User: What chemical problem does this site on a bacterial N-acetyltransferase domain-containing protein pose for a minibinder?

Target: MKHSQFRASGVRLSVVSPDSPAAQYCLERYFEELAARFESGYDPALGISATPAELTPPQGYFVVATLDEEPIGCGALKCHAAHGEIKRMWVAKSARGLGLGARILLHLEDLARQRRLPLLRLETNKALTEAQALYRRHGFREVPAFNDEPYAQHWFEKALA

Starting binder: DEDYDDYDEFLDFFDSLYDYVMAGGVTPEEIAEAKHWARLLVRYFEEMGDPERAARAKAALEFLLQ

Structure prediction before any mutation:
Amino acid sequence: MKHSQFRASGVRLSVVSPDSPAAQYCLERYFEELAARFESGYDPALGISATPAELTPPQGYFVVATLDEEPIGCGALKCHAAHGEIKRMWVAKSARGLGLGARILLHLEDLARQRRLPLLRLETNKALTEAQALYRRHGFREVPAFNDEPYAQHWFEKALA
Amino acid sequence: DEDYDDYDEFLDFFDSLYDYVMAGGVTPEEIAEAKHWARLLVRYFEEMGDPERAARAKAALEFLLQ
């Protein structure tokens, strides 16, 4: 299959199965980072989960960024009836300096707009200050909690209309 | 770690995209993706209150459509 490569940096974003090798590599790194950085550690059984089916079209999307076939970042969109939920945002330390967080986020926003979702939501842990900065920079505003995620201290929304 | 907000690097991505498009470098295989990013970036920079970059994204889109 020919991949469309827009060559500003050699990075390619693709919607893939959450069960694909590239997605699983990213998810392992993502969960390892959460476990390392959260004060209490991270137990996936305690958090609000998303199944592979929920991150597969049409219920959702899993996006992987690759450079020379190496997975270097990911993000996911779970589609609810009236909003999209952003999950699993991760960028490899080796890939910093490429604007990948913003590029992945913008791609997920575009997918949500294609689905005619009027709103994006997410929550994040206080330890992930760079993620909080990313969301504020890209038009998300902090809002009161809208779920009971035990690992979250910050909740964000962005209107897409 | 504390300062890695990737916005400046994202702007570098945009500048590289703009330069690549306006230099006539976009191949036939890249045209659809280039148009897609250009349209997305017009909306994005309008939303972010960056009319200069929105105008450049629009110029890139118009170049690709001719």

Advisor: The target mixes hydrophobic side chains (F6, L98, L106) with charged ones (R103, D110, R113, R137). The binder's two helices and leading loop must cover the former without stranding the latter away from water. All structures and outcomes here are model predictions, untested by experiment.

User: The first step is H36K/L40Y, both in the binder's second helix. What happens?

Advisor: H36 hydrogen-bonds to target D110, while L40 packs against target L106 and D110. The pair is computed to be strongly unfavorable. No reliable pose emerges, so neither substitution can be singled out. The starting design remains the template, the best so far.

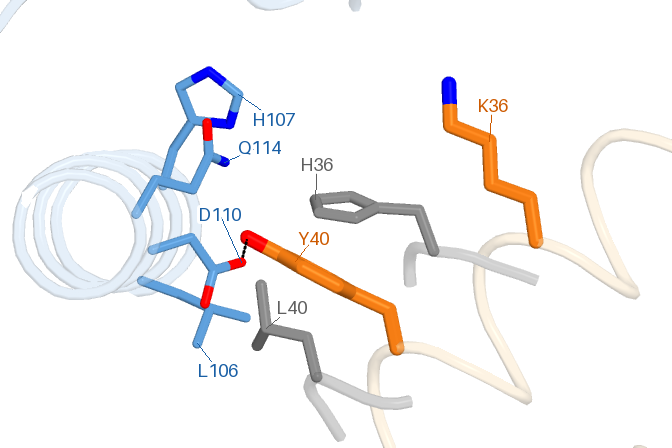
H36K/L40Y near target L106, H107 and D110, with old side chains gray, new ones orange and target residues blue. Throughout, dashed lines are the polar contacts of just the one model drawn; the discussion ignores those that don't recur across predictions.

User: And H36Y alone?

Advisor: Replacing that same partner of target D110 is predicted to improve binding. Y36 hydrogen-bonds to and packs against both H107 and D110 on the target, probably because its longer ring reaches further while still offering a polar tip. H36Y joins the template.

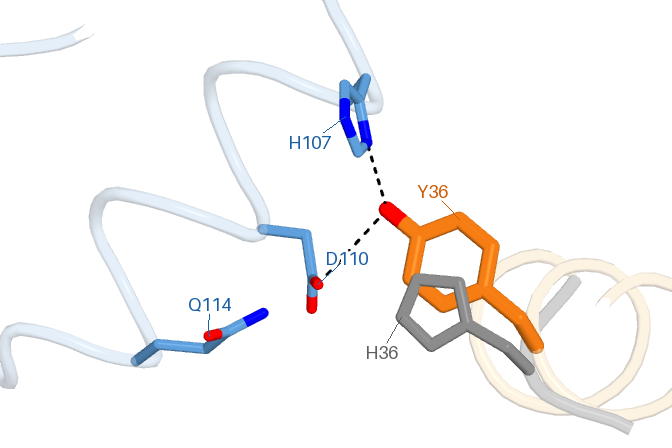
H36Y beside target H107 and D110.

User: What about S16E, in the first helix?

Advisor: S16 has no consistent target contact. Predicted binding is essentially unchanged. The glutamate only grazes target Q5 and A8, and is not kept.

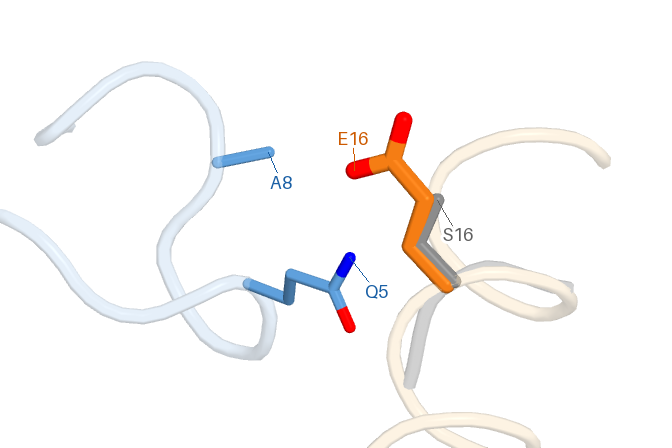
S16E near target Q5 and A8.

User: How does E9Y fare?

Advisor: E9, in the first helix, lies against target loop residues G97 and L98. The substitution is expected to reduce affinity. Tyrosine retains only L98, the pose shifts, and binder Y7 leaves target R137 and H138. The ring may be awkward against this loop, so E9 stays.

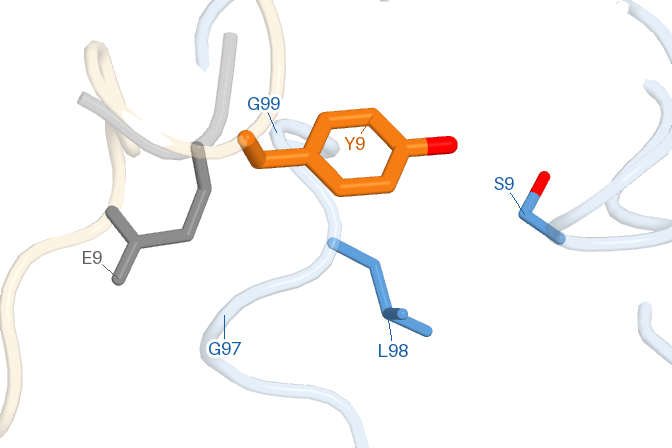
E9Y beside target G97, L98 and G99.

User: What does E2A do in the leading loop?

Advisor: The backbone of E2 hydrogen-bonds to target T129. The substitution is computed to be neutral. Alanine holds no lasting contact, suggesting that bond matters little. The template stands.

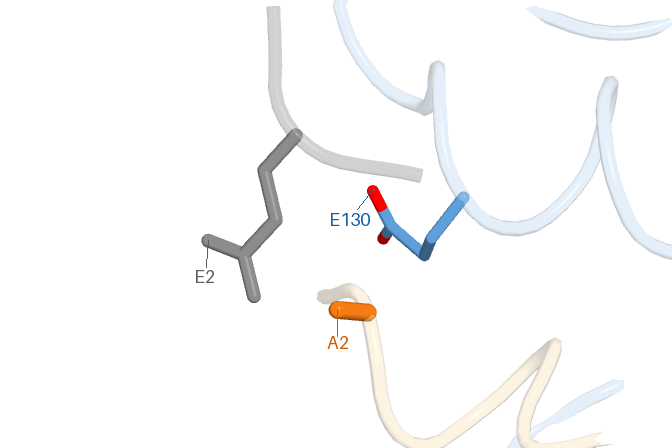
E2A near target E130, with the old binder overlaid on the new pose.

User: And Y20E, late in the first helix?

Advisor: Y20 rests on target Q5 and F6. The variant is predicted to bind about as tightly as the template. E20 forms a salt bridge with target R7 and the pose shifts, with gains and losses that seem to cancel. It is not adopted.

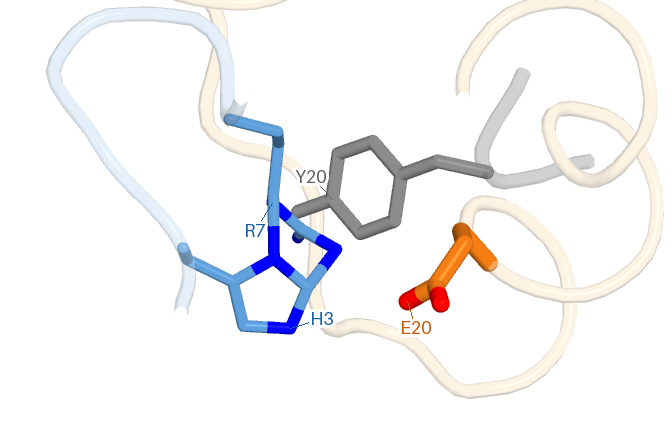
Y20E near target H3 and R7, with the old binder overlaid on the new pose.

User: What follows from Y44F, in the second helix?

Advisor: Y44 packs against target L106 and H138 and hydrogen-bonds to the latter. Removing its hydroxyl is expected to enhance affinity. F44 keeps both packing contacts, and binder W37 gains target L13. Perhaps the hydrogen bond never repaid the cost of taking the hydroxyl out of water. Y44F is carried forward.

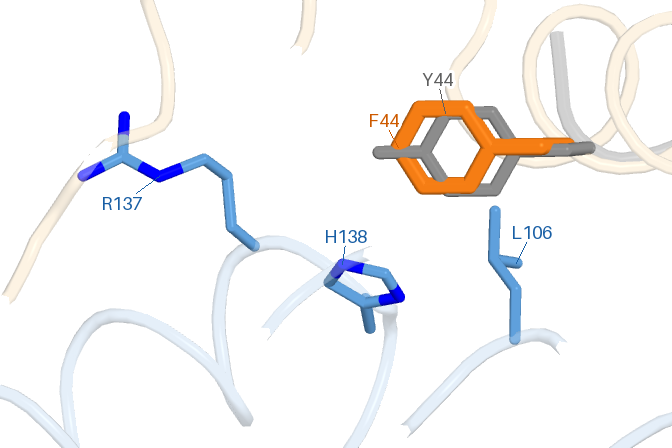
Y44F beside target L106, R137 and H138.

User: What does S16E do on this template?

Advisor: S16 still lacks a stable partner, and predicted binding again holds level. Glutamate now rests against target F6, apparently to little benefit, so serine stays.

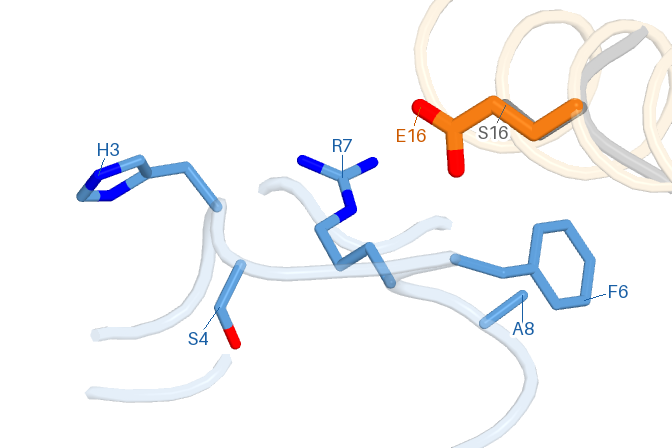
S16E near target S4, F6 and R7.

User: How about F13E, in the first helix?

Advisor: F13 lies against target R103. The variant is predicted to bind far more weakly. E13 does form a salt bridge with R103, but that seems a poor replacement for an aromatic face covering the arginine. F13 is retained.

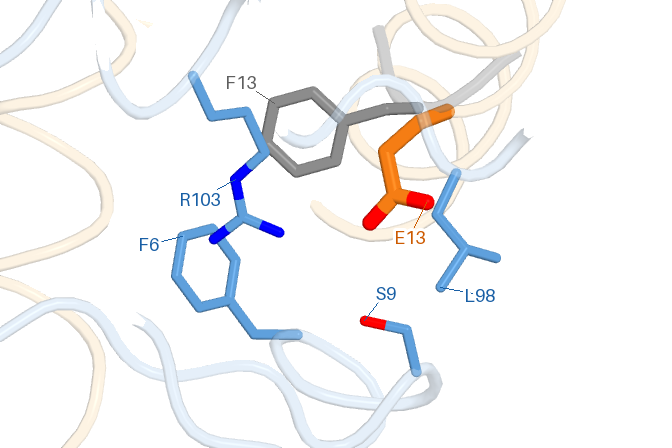
F13E beside target F6, L98 and R103.

User: What comes of Y4N/L40H?

Advisor: Y4, in the leading loop, touches target R96, and L40 covers target L106 and D110. Together the substitutions are predicted to impair binding severely. No dependable pose is found, and the pair is dropped. Both variants replacing L40 lose their pose, which casts suspicion on that position, though neither isolates it.

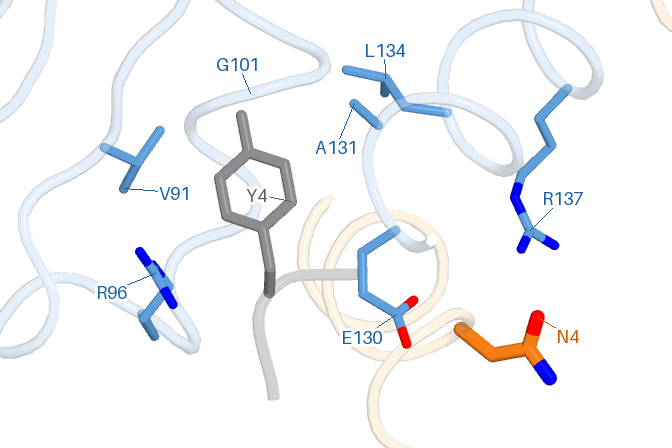
Y4N near target R96, E130 and R137, with the variant overlaid on the earlier design's pose.

User: And D6E/F44L?

Advisor: D6, in the leading loop, hydrogen-bonds to the target backbone at G97, L98 and G99, while F44 meets target L106 and H138. Predicted binding is much weaker. E6 bonds instead to the backbone of target G101 and A102, and L44 keeps the same partners. Either the longer acid or the lost ring could be responsible. Neither is kept.

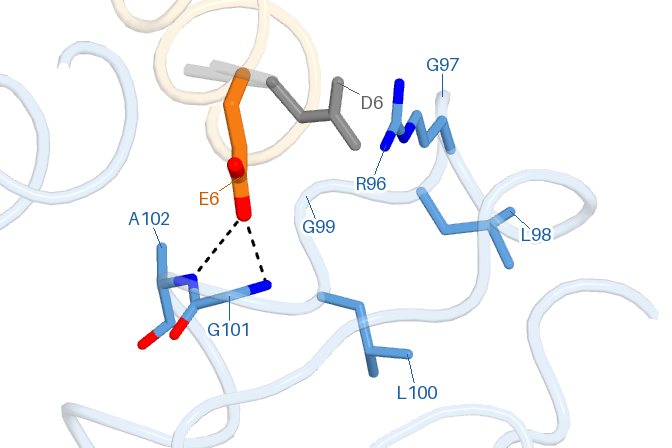
D6E beside the target stretch from R96 to A102.

User: What about Y7Q/F13M, both in the first helix?

Advisor: Y7 leans on target R137, and F13 on target R103. The combination is computed to be highly unfavorable. Without a credible pose, contacts cannot explain the loss, and the template stands.

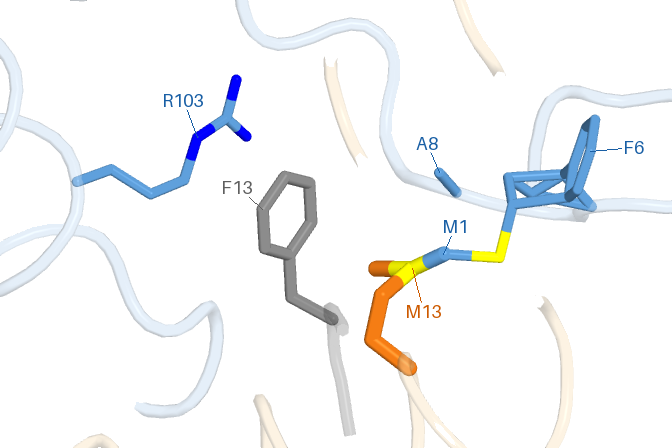
F13M near target F6, A8 and R103.

User: And Y7Q by itself?

Advisor: Changing only the ring against target R137 is expected to leave affinity about the same. Glutamine maintains that packing, but is not adopted. This points to F13M, alone or in combination, as the likely cause of the previous loss.

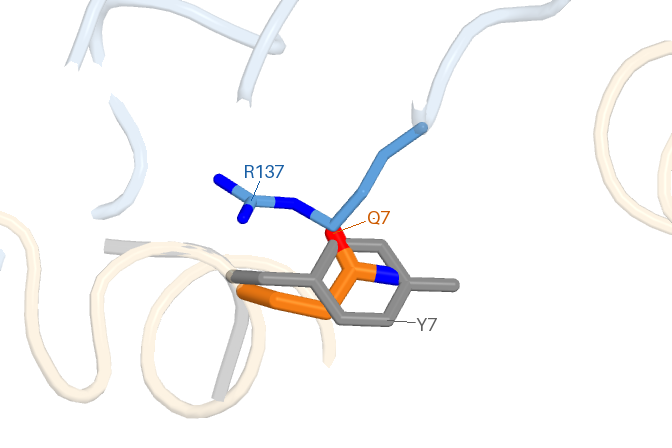
Y7Q beside target R137.

User: What does Y4Q do?

Advisor: Y4 sits against target R96. The substitution is computed to make little difference. Q4 hydrogen-bonds to target R137 in a shifted pose, while binder R39 loses its salt bridge to target D110, possibly an even trade. The template is unchanged.

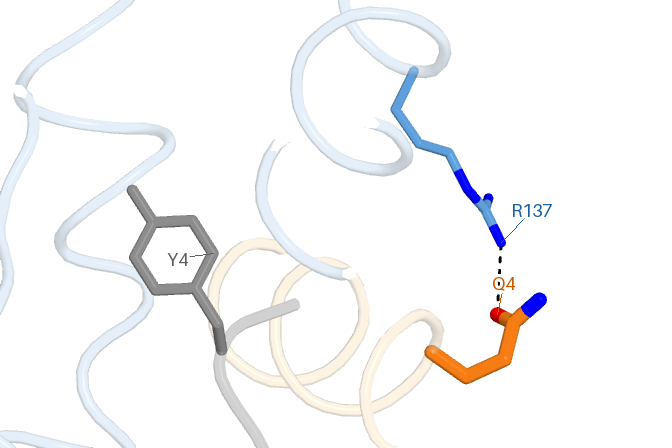
Y4Q beside target R137, with the old binder overlaid on the new pose.

User: How does F10I fare, in the first helix?

Advisor: F10 covers target A102, R103 and L106. Predicted binding is comparable to the template's. Isoleucine gives up L106 but holds the other two, so a smaller hydrophobic group apparently suffices. F10 stays.

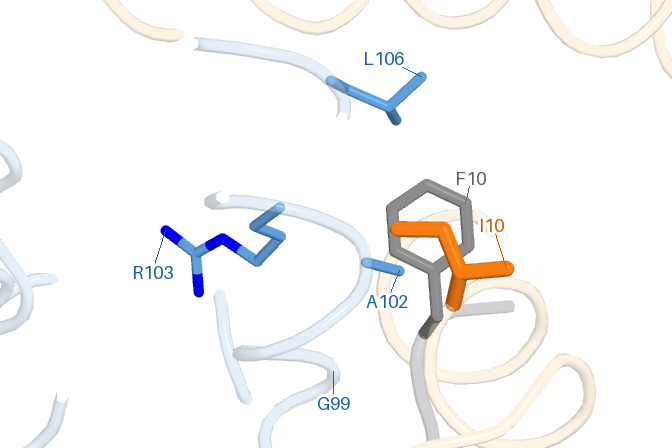
F10I beside target A102, R103 and L106.

User: What happens with Y4D/Y20E?

Advisor: Y4 touches target R96, and Y20 now contacts target F6 and R7. This variant is predicted to bind more tightly. D4 lies against target E130 and E20 against target S4, while binder D5 gains target A133 and L134. Added negative charge may suit the arginine-rich surface, although neither new acid forms a salt bridge. Y20E alone was neutral on an earlier template, but Y4D is never isolated, so the credit goes to the pair. Both enter the template.

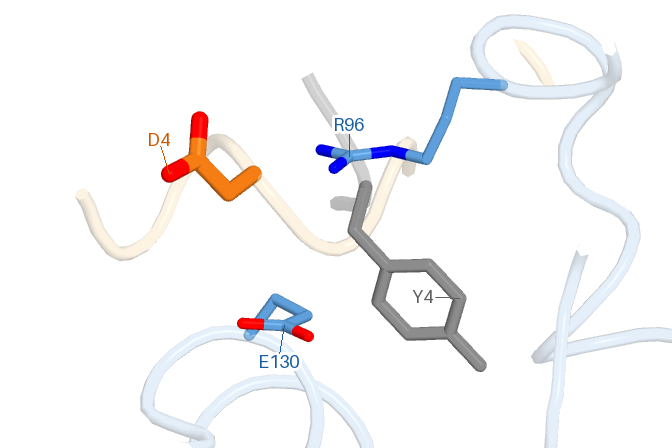
Y4D near target R96 and E130, with the old binder overlaid on the new pose.

User: And D4Y/E47D?

Advisor: D4 touches target E130. E47, in the second helix, forms salt bridges with target R113 and K158, close to the like-charged E109. The pair is predicted to impair binding. Y4 finds no regular partner, and the shorter D47 bridges only to R113. Either could account for the loss, and neither is kept.

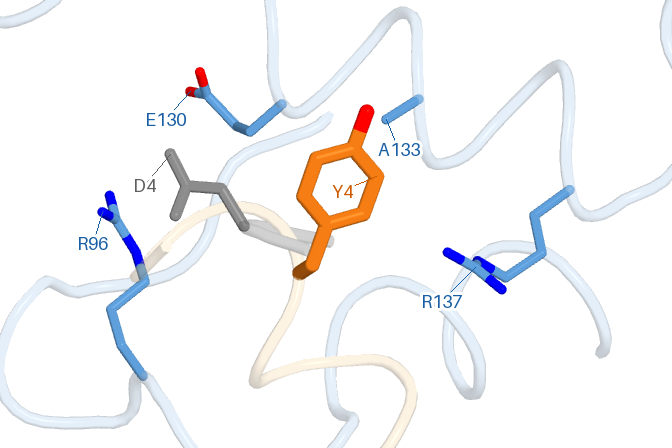
D4Y near target R96, E130 and R137.

User: Which design is best overall?

Advisor: The one carrying Y4D/Y20E/H36Y/Y44F. Its predicted binding is much stronger than the starting design's, and its interface is modelled with confidence.

Final binder: DEDDDDYDEFLDFFDSLYDEVMAGGVTPEEIAEAKYWARLLVRFFEEMGDPERAARAKAALEFLLQ

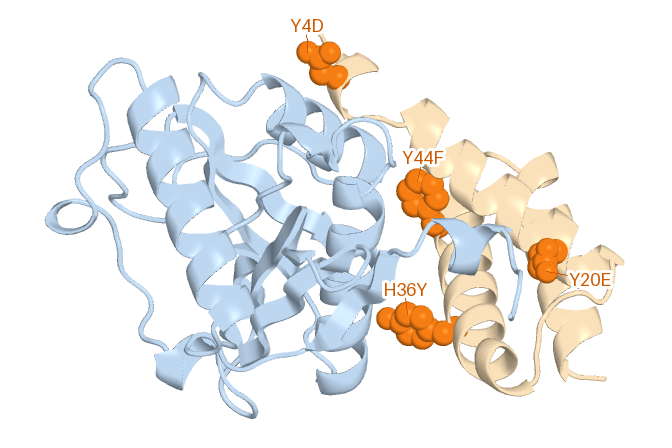
The final complex, with the target pale blue, the binder pale orange and side chains that differ from the start as orange spheres.

User: What does this target want from a binder?

Advisor: The predictions favor a hydrophobic, largely aromatic center. Binder F13 covers target R103 and F6, while F10, W37, L40 and F44 surround target L106. Position 44 prefers phenylalanine to tyrosine, whereas position 36 benefits from tyrosine, which both packs and hydrogen-bonds at target H107 and D110.

Around that center, the predictions favor acids on the binder: D5 at target R137, D6 and E9 along the target's G97 loop, E47 reaching target R113 and K158, and D4 with E20 as a pair. Binder positions 2, 7, 10 and 16 tolerate the single substitutions tried.

They argue against trading the ring at binder position 13 for a salt bridge, or placing tyrosine at position 9. Replacing L40, lengthening D6, putting leucine at 44 and shortening E47 also call for caution, though that evidence comes only from paired substitutions.